Fitting a helical minibinder to an Hsp90 activator homologue domain

The chemical problem at this site was to cover greasy side chains without offending the charges around them. The target, an Activator of Hsp90 ATPase homologue 1/2-like C-terminal domain-containing protein from Planctomycetota, presented hydrophobic helices bordered by arginines, beside loops rich in glycine and proline. Structures and outcomes alike were computed rather than measured, so every effect on binding is a prediction drawn from a modelled interface.

Target sequence: MTCLRVERVYPHPRELLWRALTERELLGRWLMPNDFEPVVGHRFTFRTEPGPGFDGIVHCEVLELVEGQRLRIRWVGGPIDTEVTFSLSDTEGGTRLVVEQTGFRGLRAWIVARILAIGNRSIYGRRLPALLDSMDTDDATVGDSNDPDCMTREQSLWERLLGLLSNRR

Starting binder, three helices in 66 residues: MSSKEINKGLRIIYDRLKFLKKKGMSEEEVDFIYFSVVIALKSGSPKYIREVLKEIKKIEKEIDNQ

The predicted pose of the binder on its target:
């Protein structure tokens, strides 16, 4: 597979989704901290906490910007150098978002599909809808209300799962 | 989870992925999976972390069965 595609309909105006895609602070709430600017040619980064083998930085560039309709960016993170295209259109029920990522080289498509499907469900199925819902209400403070677990439960599951991986030899 | 616990977990995962390299997974595939795990941890959702780890195990089984 040379292209990953996600398609979802959100019950929100297209202008609201466009803000979520192009405003630095909103991108930081549903995706990652960043210094995005809506200007073709602008180079920016998404930044996460560093870890072993990863400095925490995704390098990006705005490649195409059509107000309210399409944003294309270069996405260079880890071993991938790809392009991500966000496309918005009006539809019955709200706004359709199509996200396409291309340029996966040297990776078997079935591995990419299995791994990215998980992240795509989290990002586009949970984090983005939660942000959009918070923007439409009079509730100005909505954290990650869709995160179901407390810290103690999280630690327990983490350790058990890591133990299973460690025992494979 | 503390930063120390997260980094301990990331080291275990990274070591497991390096083992998959010996079984025929490419360096690029190892790095891709590892990067995806780091992003999942940054999201702060243990449900999605568990799902990513489960998929790594399934990938290993499929490589073992090839």
């Amino acid at each position: 597979m040379t292209c990953l595609r996600v398609e979802r309909v959100y019950p929100h105006p297209r202008e609201l989704l466009w803000r979520a895609l192009t405003e630095r602070e909103l991108l930081g709430r549903w995706l990652m901290p960043n210094d995005f600017e809506p200007v073709v040619g602008h180079r920016f980064t998404f930044r996460t906490e560093p870890g072993p083998g990863f400095d925490g930085i995704v390098h990006c560039e705005v490649l195409e910007l059509v107000e309210g309709q399409r944003l294309r960016i270069r996405w260079v993170g880890g071993p991938i150098d790809t392009e991500v295209t966000f496309s918005l259109s009006d539809t019955e029920g709200g706004t359709r978002l199509v996200v396409e990522q291309t340029g996966f080289r040297g990776l078997r498509a079935w591995i990419v599909a299995r791994i990215l499907a998980i992240g795509n469900r989290s990002i586009y199925g949970r984090r983005l809808p939660a942000l959009l819902d918070s923007m439409d209400t009079d509730d100005a403070t909505v954290g990650d209300s869709n995160d179901p677990d407390c810290m103690t439960r999280e630690q327990s599951l983490w350790e058990r799962l890591l133990g299973l991986l460690s025992n494979r030899r | 989870m503390s930063s120390k616990e997260i980094n301990k977990g990331l080291r275990i995962i990274y070591d497991r992925l390096k083992f998959l390299k010996k079984k025929g997974m490419s360096e690029e595939e190892v790095d891709f999976i590892y990067f995806s795990v780091v992003i999942a941890l940054k999201s702060g959702s243990p449900k999605y972390i568990r799902e990513v780890l489960k998929e790594i195990k399934k990938i290993e089984k499929e490589i073992d069965n090839q």

Each round altered the current lead, initially the starting binder, and was judged against it. Every replacement was in the binder.

1. p.Lys18Gln removed a charge from helix 1, where the lysine had no steady target contact. The mutant was classified as affinity-neutral in the prediction and was not kept. Glutamine made no lasting contact either, which probably explained the indifference.

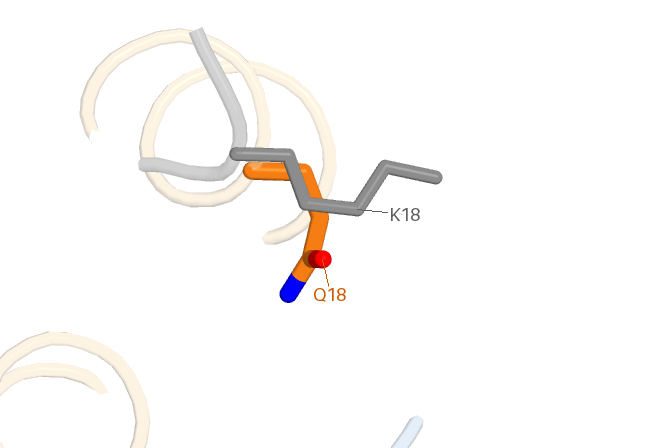
Close-up of p.Lys18Gln with no target residue near enough to draw; in all close-ups the old side chain is gray, the new one orange and target residues blue. Dashes in these pictures mark polar contacts in a single prediction; the description keeps to bonds found in a majority of the models.

2. p.Ile49Tyr enlarged a helix 3 residue resting on target Trp158. Against the current lead, predicted binding was a tie, so isoleucine stayed. Tyrosine touched target Trp158 and Leu162, but binder Ile13 and Leu53 lost contacts on that helix, suggesting that packing was merely redistributed.

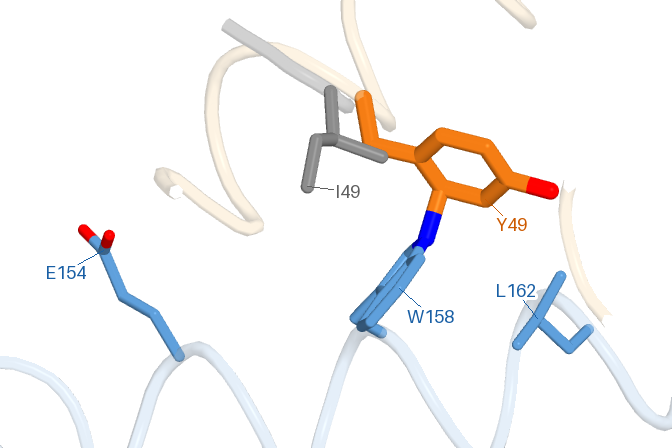
p.Ile49Tyr with target Glu154, Trp158 and Leu162.

3. p.Glu29Arg reversed a charge in helix 2. The glutamate had lain against target Leu107 and Ile111, forming a salt bridge and a backbone hydrogen bond with Arg108. Following this replacement, the binder was predicted to bind far more weakly. No reliable pose emerged; plausibly, attraction to target Arg108 had become repulsion.

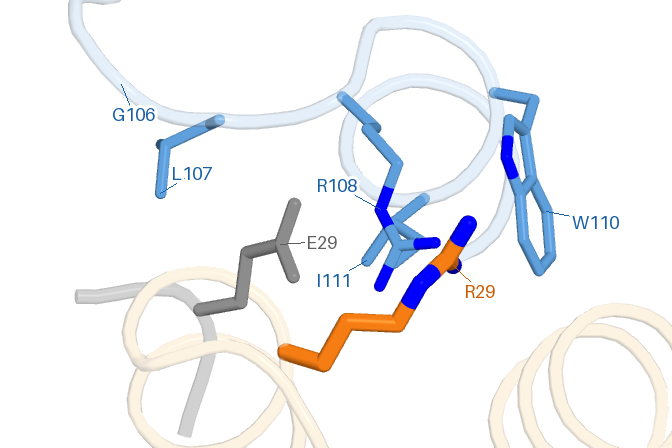
p.Glu29Arg, laid onto the earlier pose, with target Leu107, Arg108 and Ile111.

4. p.Arg16Leu + p.Leu53Tyr changed a helix 1 arginine pressed against the like-charged target Arg168, and a helix 3 leucine nestled among target Trp158, Leu161 and Leu165. Modelling suggested that the pair greatly loosened binding. The binder could not be placed with confidence. Tyrosine may have crowded the hydrophobic patch, but neither change was tested alone.

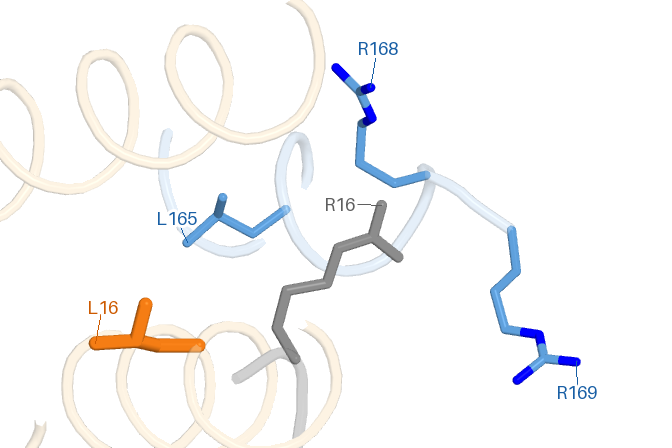
p.Arg16Leu, laid onto the earlier pose, with target Leu165, Arg168 and Arg169.

5. p.Glu60Ser shortened a helix 3 residue that formed a salt bridge with target Arg168. The computed binding verdict was unfavorable. Serine found no steady partner, and the pose shifted, costing helix 1 its hydrogen bonds to target Glu49 and Gln155. The acid had probably helped offset the positive charge gathered around target Arg168.

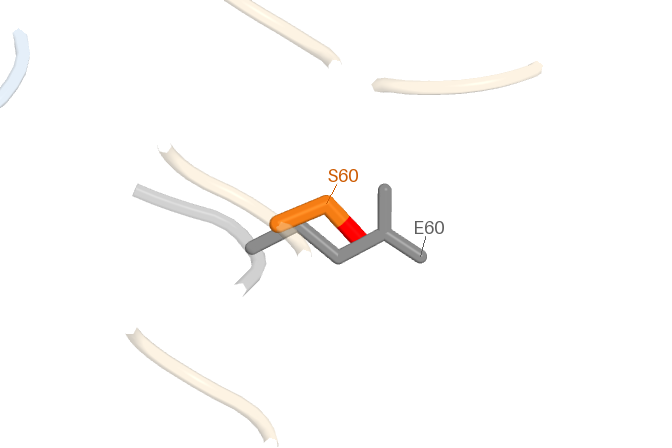
p.Glu60Ser, with no target residue near enough to draw.

6. p.Val38Phe + p.Pro46Leu altered a helix 2 valine touching target Phe54 and a loop proline touching target Glu154. In the computational screen, the pair was predicted to strengthen binding, and it became the current lead. In a shifted pose, Phe38 spread across target Thr48, Pro50, Gly51 and Phe54, while Leu46 met target Trp158. A flat ring could suit that loop, where glycine leaves the backbone exposed, though this round could not apportion credit.

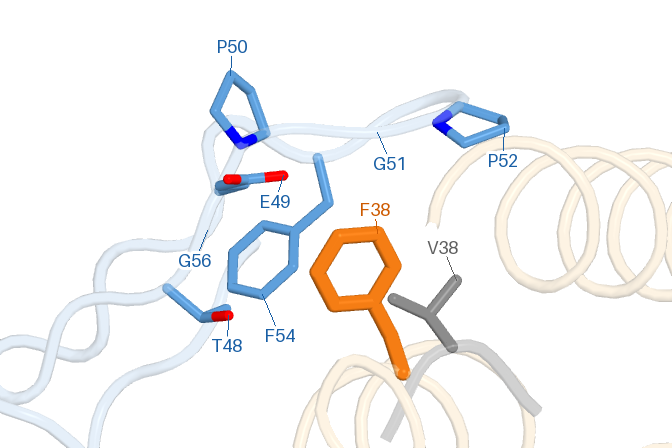
p.Val38Phe with target Thr48, Pro50, Gly51 and Phe54.

7. p.Phe32Leu + p.Tyr48Arg replaced two aromatics. Phe32 in helix 2 had sat among target Leu4, Ile80, Gln101, Phe104, Leu107 and Leu116, and the loop residue Tyr48 against target Ile118 and Ser122. The mutant was classified as strongly affinity-reducing in the prediction. The pose moved, leaving Leu32 with only target Pro79 and Val112, while Arg48 kept the tyrosine's partners and hydrogen-bonded to the Ile118 backbone. Lost packing at position 32 was a possible cause, although the effects could not be separated.

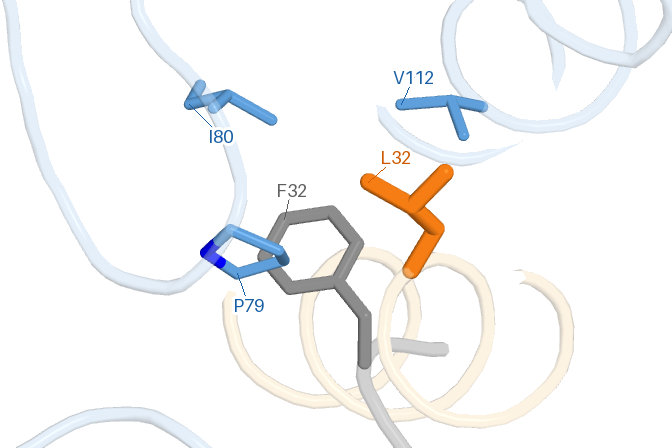
p.Phe32Leu with target Pro79, Ile80 and Val112.

8. p.Leu46Pro restored the original loop residue where leucine had touched target Trp158. Against the current lead, predicted binding came out even, and leucine stayed. Proline had no steady contact. Since this variant differed from the start only by Phe38, that ring probably supplied the gain in round 6.

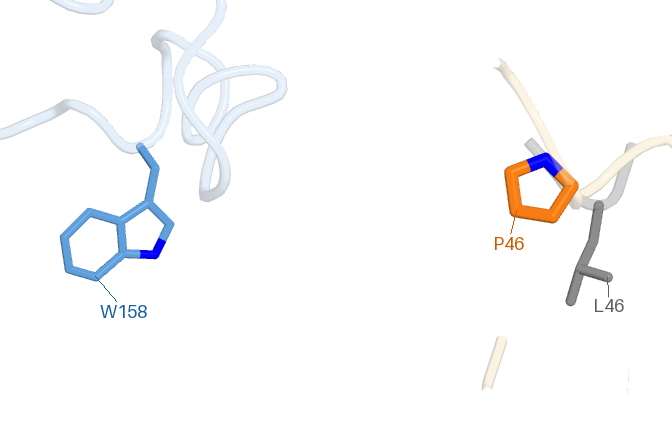
p.Leu46Pro with target Trp158.

9. p.Phe32Arg put a long, charged side chain in place of the ring packed among target Ile80, Phe104, Leu107 and their neighbors. Following this replacement, the binder was expected to bind more strongly, and the variant became the current lead. Arginine lay along target Pro79 and Ile80, and a shift in pose brought binder Met1 against target Met151, Gln155 and Trp158. Arginine's hydrocarbon stem can pack while its tip stays wet, but its sparser local contacts did not explain the gain; the repositioning may have.

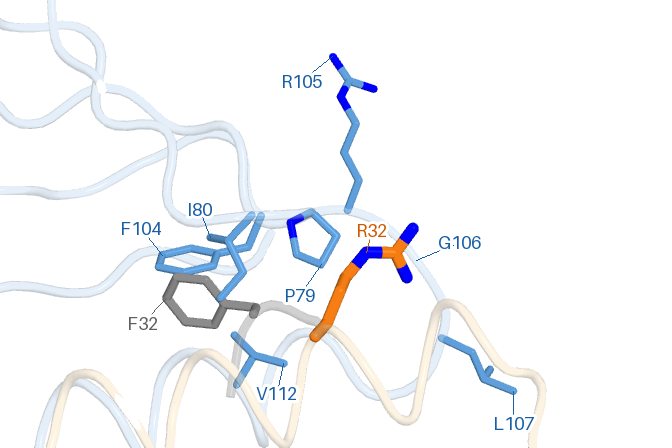
p.Phe32Arg with target Pro79, Ile80, Phe104 and Leu107.

10. p.Arg32Asn shortened the side chain now lying on target Pro79 and Ile80. The modelled complex suggested much looser binding. Asparagine touched target Val112 and hydrogen-bonded to the Arg105 backbone instead. Like leucine earlier, it missed target Ile80, which phenylalanine and arginine both reached, so reach seemed to matter here.

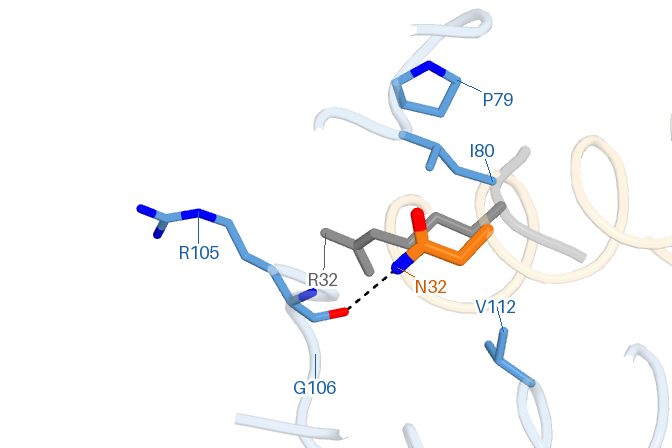
p.Arg32Asn with target Pro79, Ile80, Arg105 and Val112.

11. p.Ile12Lys introduced a charge where helix 1 leaned on target Leu162. The predicted verdict on binding was unfavorable. Lysine held no steady contact, and helix 1 shifted toward target Leu157, Arg160 and Leu161. A charged tip was presumably a poor partner for a leucine surface.

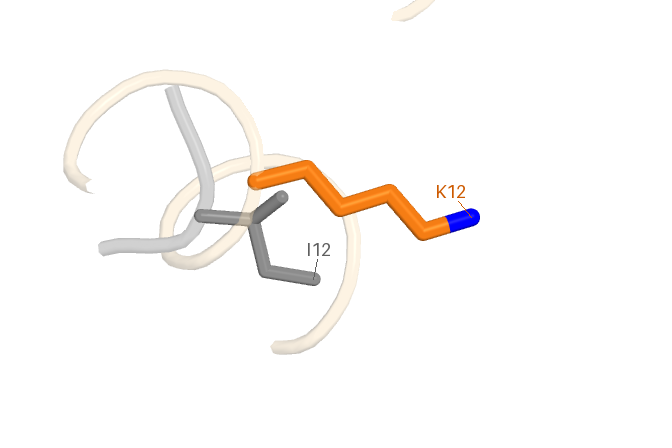
p.Ile12Lys, with no target residue near enough to draw.

12. p.Lys42Leu + p.Leu53Asn changed a helix 2 lysine that touched target Thr48 and hydrogen-bonded to the Glu49 backbone, and the leucine resting on target Leu161 and Leu165. The screen predicted that the pair would weaken binding severely. No dependable pose was found. Losing either the hydrogen bond or the hydrophobic cover could have been responsible.

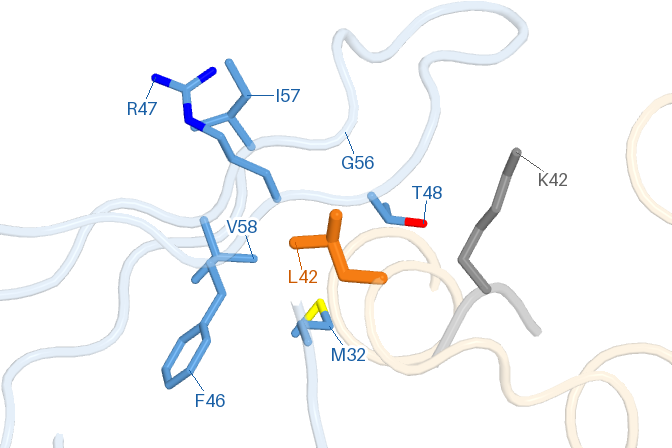
p.Lys42Leu, laid onto the earlier pose, with target Met32, Phe46 and Thr48.

13. p.Gly9Ala + p.Ser36Leu enlarged two small residues. Gly9 in helix 1 had grazed target Trp158 and Leu162, while Ser36 in helix 2 fitted against target Val112, Ile115 and Leu116. The computed classification was strongly affinity-reducing. The model settled on no convincing arrangement. Although both surroundings were hydrophobic, one or both may have lacked room.

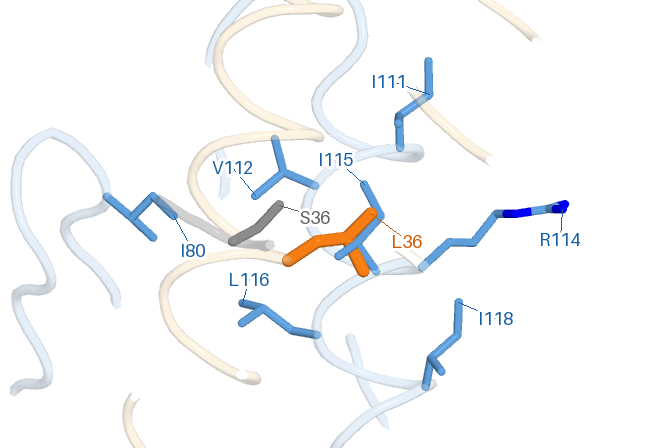
p.Ser36Leu, laid onto the earlier pose, with target Val112, Ile115 and Leu116.

14. p.Phe35Lys replaced a helix 2 ring lying on target Phe54, Gly78 and Pro79. In predicted binding, the advantage went to the current lead by a wide margin. Lysine retained only target Phe54, and the pose shifted. A narrow, charged chain apparently could not cover this surface as the ring had.

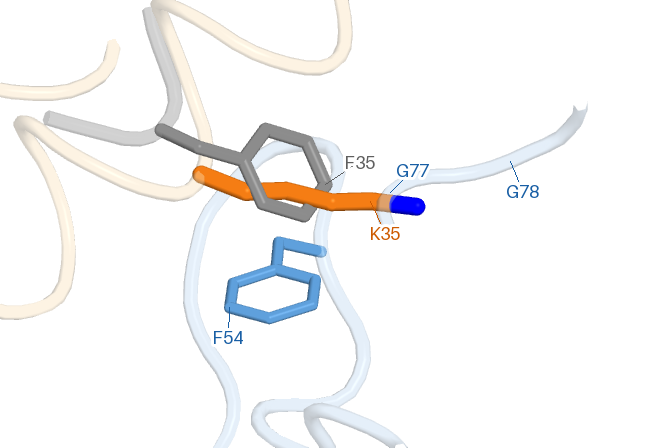
p.Phe35Lys with target Phe54, Gly77 and Gly78.

15. p.Lys57Arg preserved the charge of a helix 3 residue that just brushed target Leu164. Afterward, the binder was predicted to bind about as strongly as before, so lysine was retained. Arginine leaned more fully on target Leu164, but this peripheral contact seemed to add little.

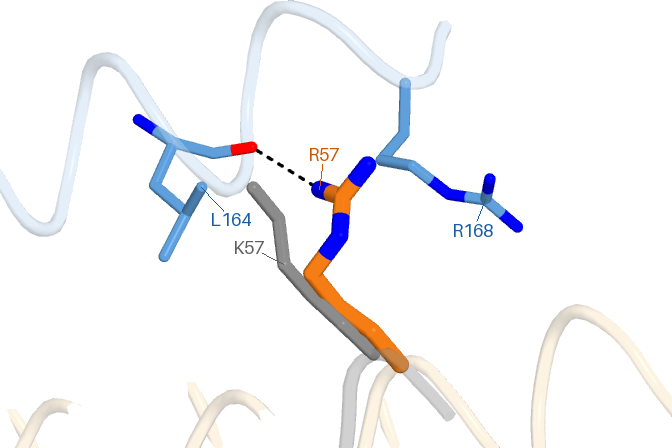
p.Lys57Arg with target Leu164 and Arg168.

16. p.Glu5Phe placed a ring in helix 1, where glutamate had only skimmed target Gln155 and Trp158. The modelled complex suggested essentially unchanged binding, and the replacement was not adopted. Phenylalanine packed against both, and its backbone hydrogen-bonded to Trp158. Binder Ser45 lost a hydrogen bond to target Ser122, perhaps cancelling the benefit.

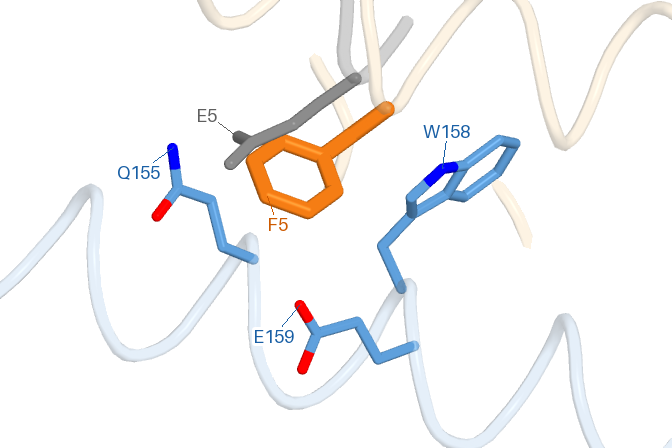
p.Glu5Phe with target Gln155, Trp158 and Glu159.

17. p.Gly9Glu + p.Phe38Leu altered the glycine near target Trp158 and Leu162 and the ring covering target Gly51, Phe54 and Gly56. The computed verdict went against the variant. In a shifted pose, Glu9 had no steady partner and Leu38 touched only target Phe54, as valine once had. This fitted a preference for a ring at position 38, though the new acid may also have hurt.

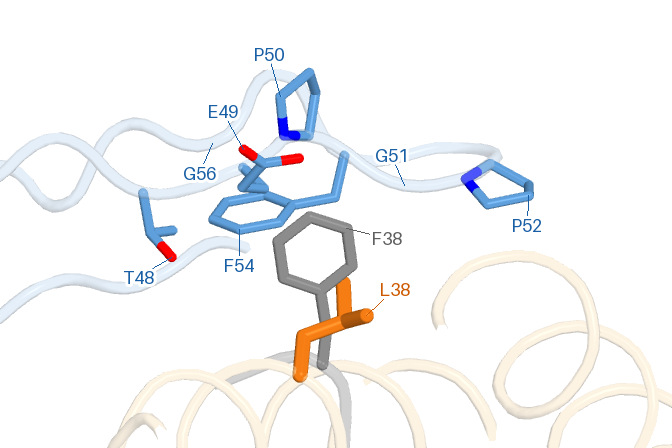
p.Phe38Leu with target Gly51, Phe54 and Gly56.

18. p.Phe35Asn put a small amide in place of the ring on target Phe54, Gly78 and Pro79. The screen predicted far weaker binding. No trustworthy pose remained. Taken with lysine, this suggested that the position needed a broad nonpolar face.

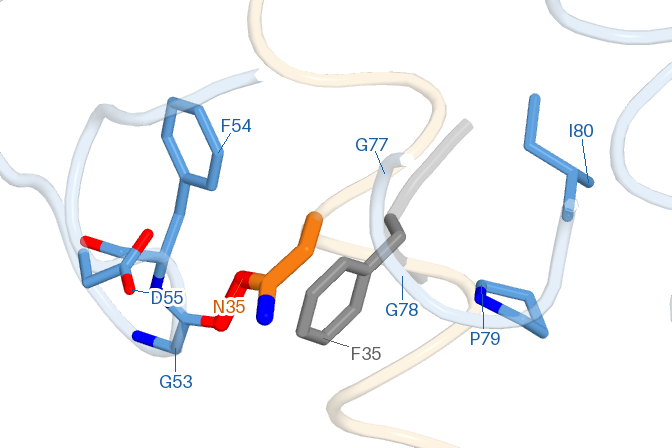
p.Phe35Asn, laid onto the earlier pose, with target Phe54, Gly78 and Pro79.

19. p.Leu46Pro revisited the loop, now with Arg32 present and the leucine touching target Glu154. The mutant was classified as strongly affinity-enhancing in the prediction and became the current lead. Proline packed on target Trp158, with a backbone hydrogen bond to it as well. Binder Tyr48 and Lys42 gained hydrogen bonds to the target backbone at Ser122 and Pro50, respectively. Proline's rigidity may have suited the pose adopted with Arg32, since the same replacement had been neutral with Phe32.

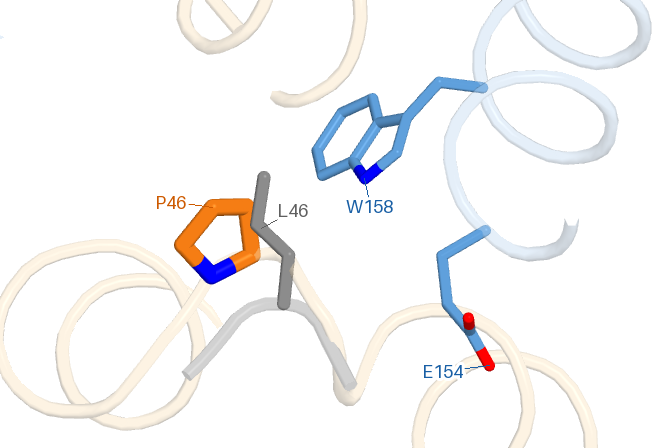
p.Leu46Pro with target Glu154 and Trp158.

This last lead was the best overall. It differed from the start only by p.Phe32Arg + p.Val38Phe, had a confidently modelled interface, and was predicted to bind far better.

Final binder: MSSKEINKGLRIIYDRLKFLKKKGMSEEEVDRIYFSVFIALKSGSPKYIREVLKEIKKIEKEIDNQ

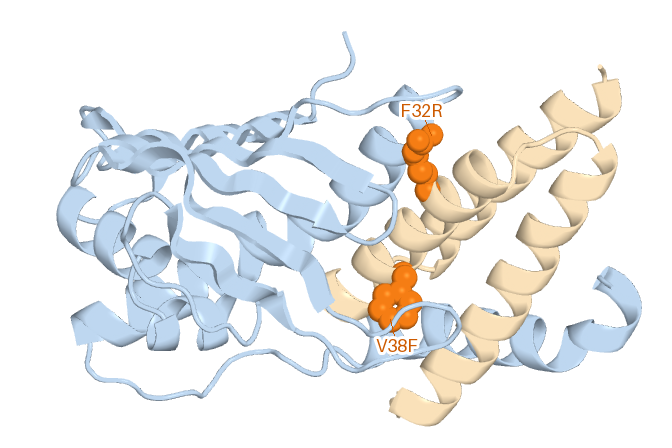
The whole final complex, with the target pale blue, the binder pale orange and side chains that differ from the start as orange spheres.

For this target, the predictions favored an interface carried by binder helix 2. They preferred aromatic rings at 35 and 38 over the target loops around Phe54, a long arginine at 32 reaching target Pro79 and Ile80, and an acid at 29 facing target Arg108. Alongside Arg32, they favored proline at 46 against target Trp158. Hydrophobic Ile12 near target Leu162 also appeared worth keeping, as did Glu60, although its salt bridge was absent from the final model. Support for small residues at 9 and 36, and for Lys42, Tyr48 and Leu53, came only from paired replacements and was less certain.

The predictions argued against a positive charge at 29, short side chains at 32, and polar replacements at 12 or 35. Extra contacts at 5, 49 and 57 brought no predicted gain.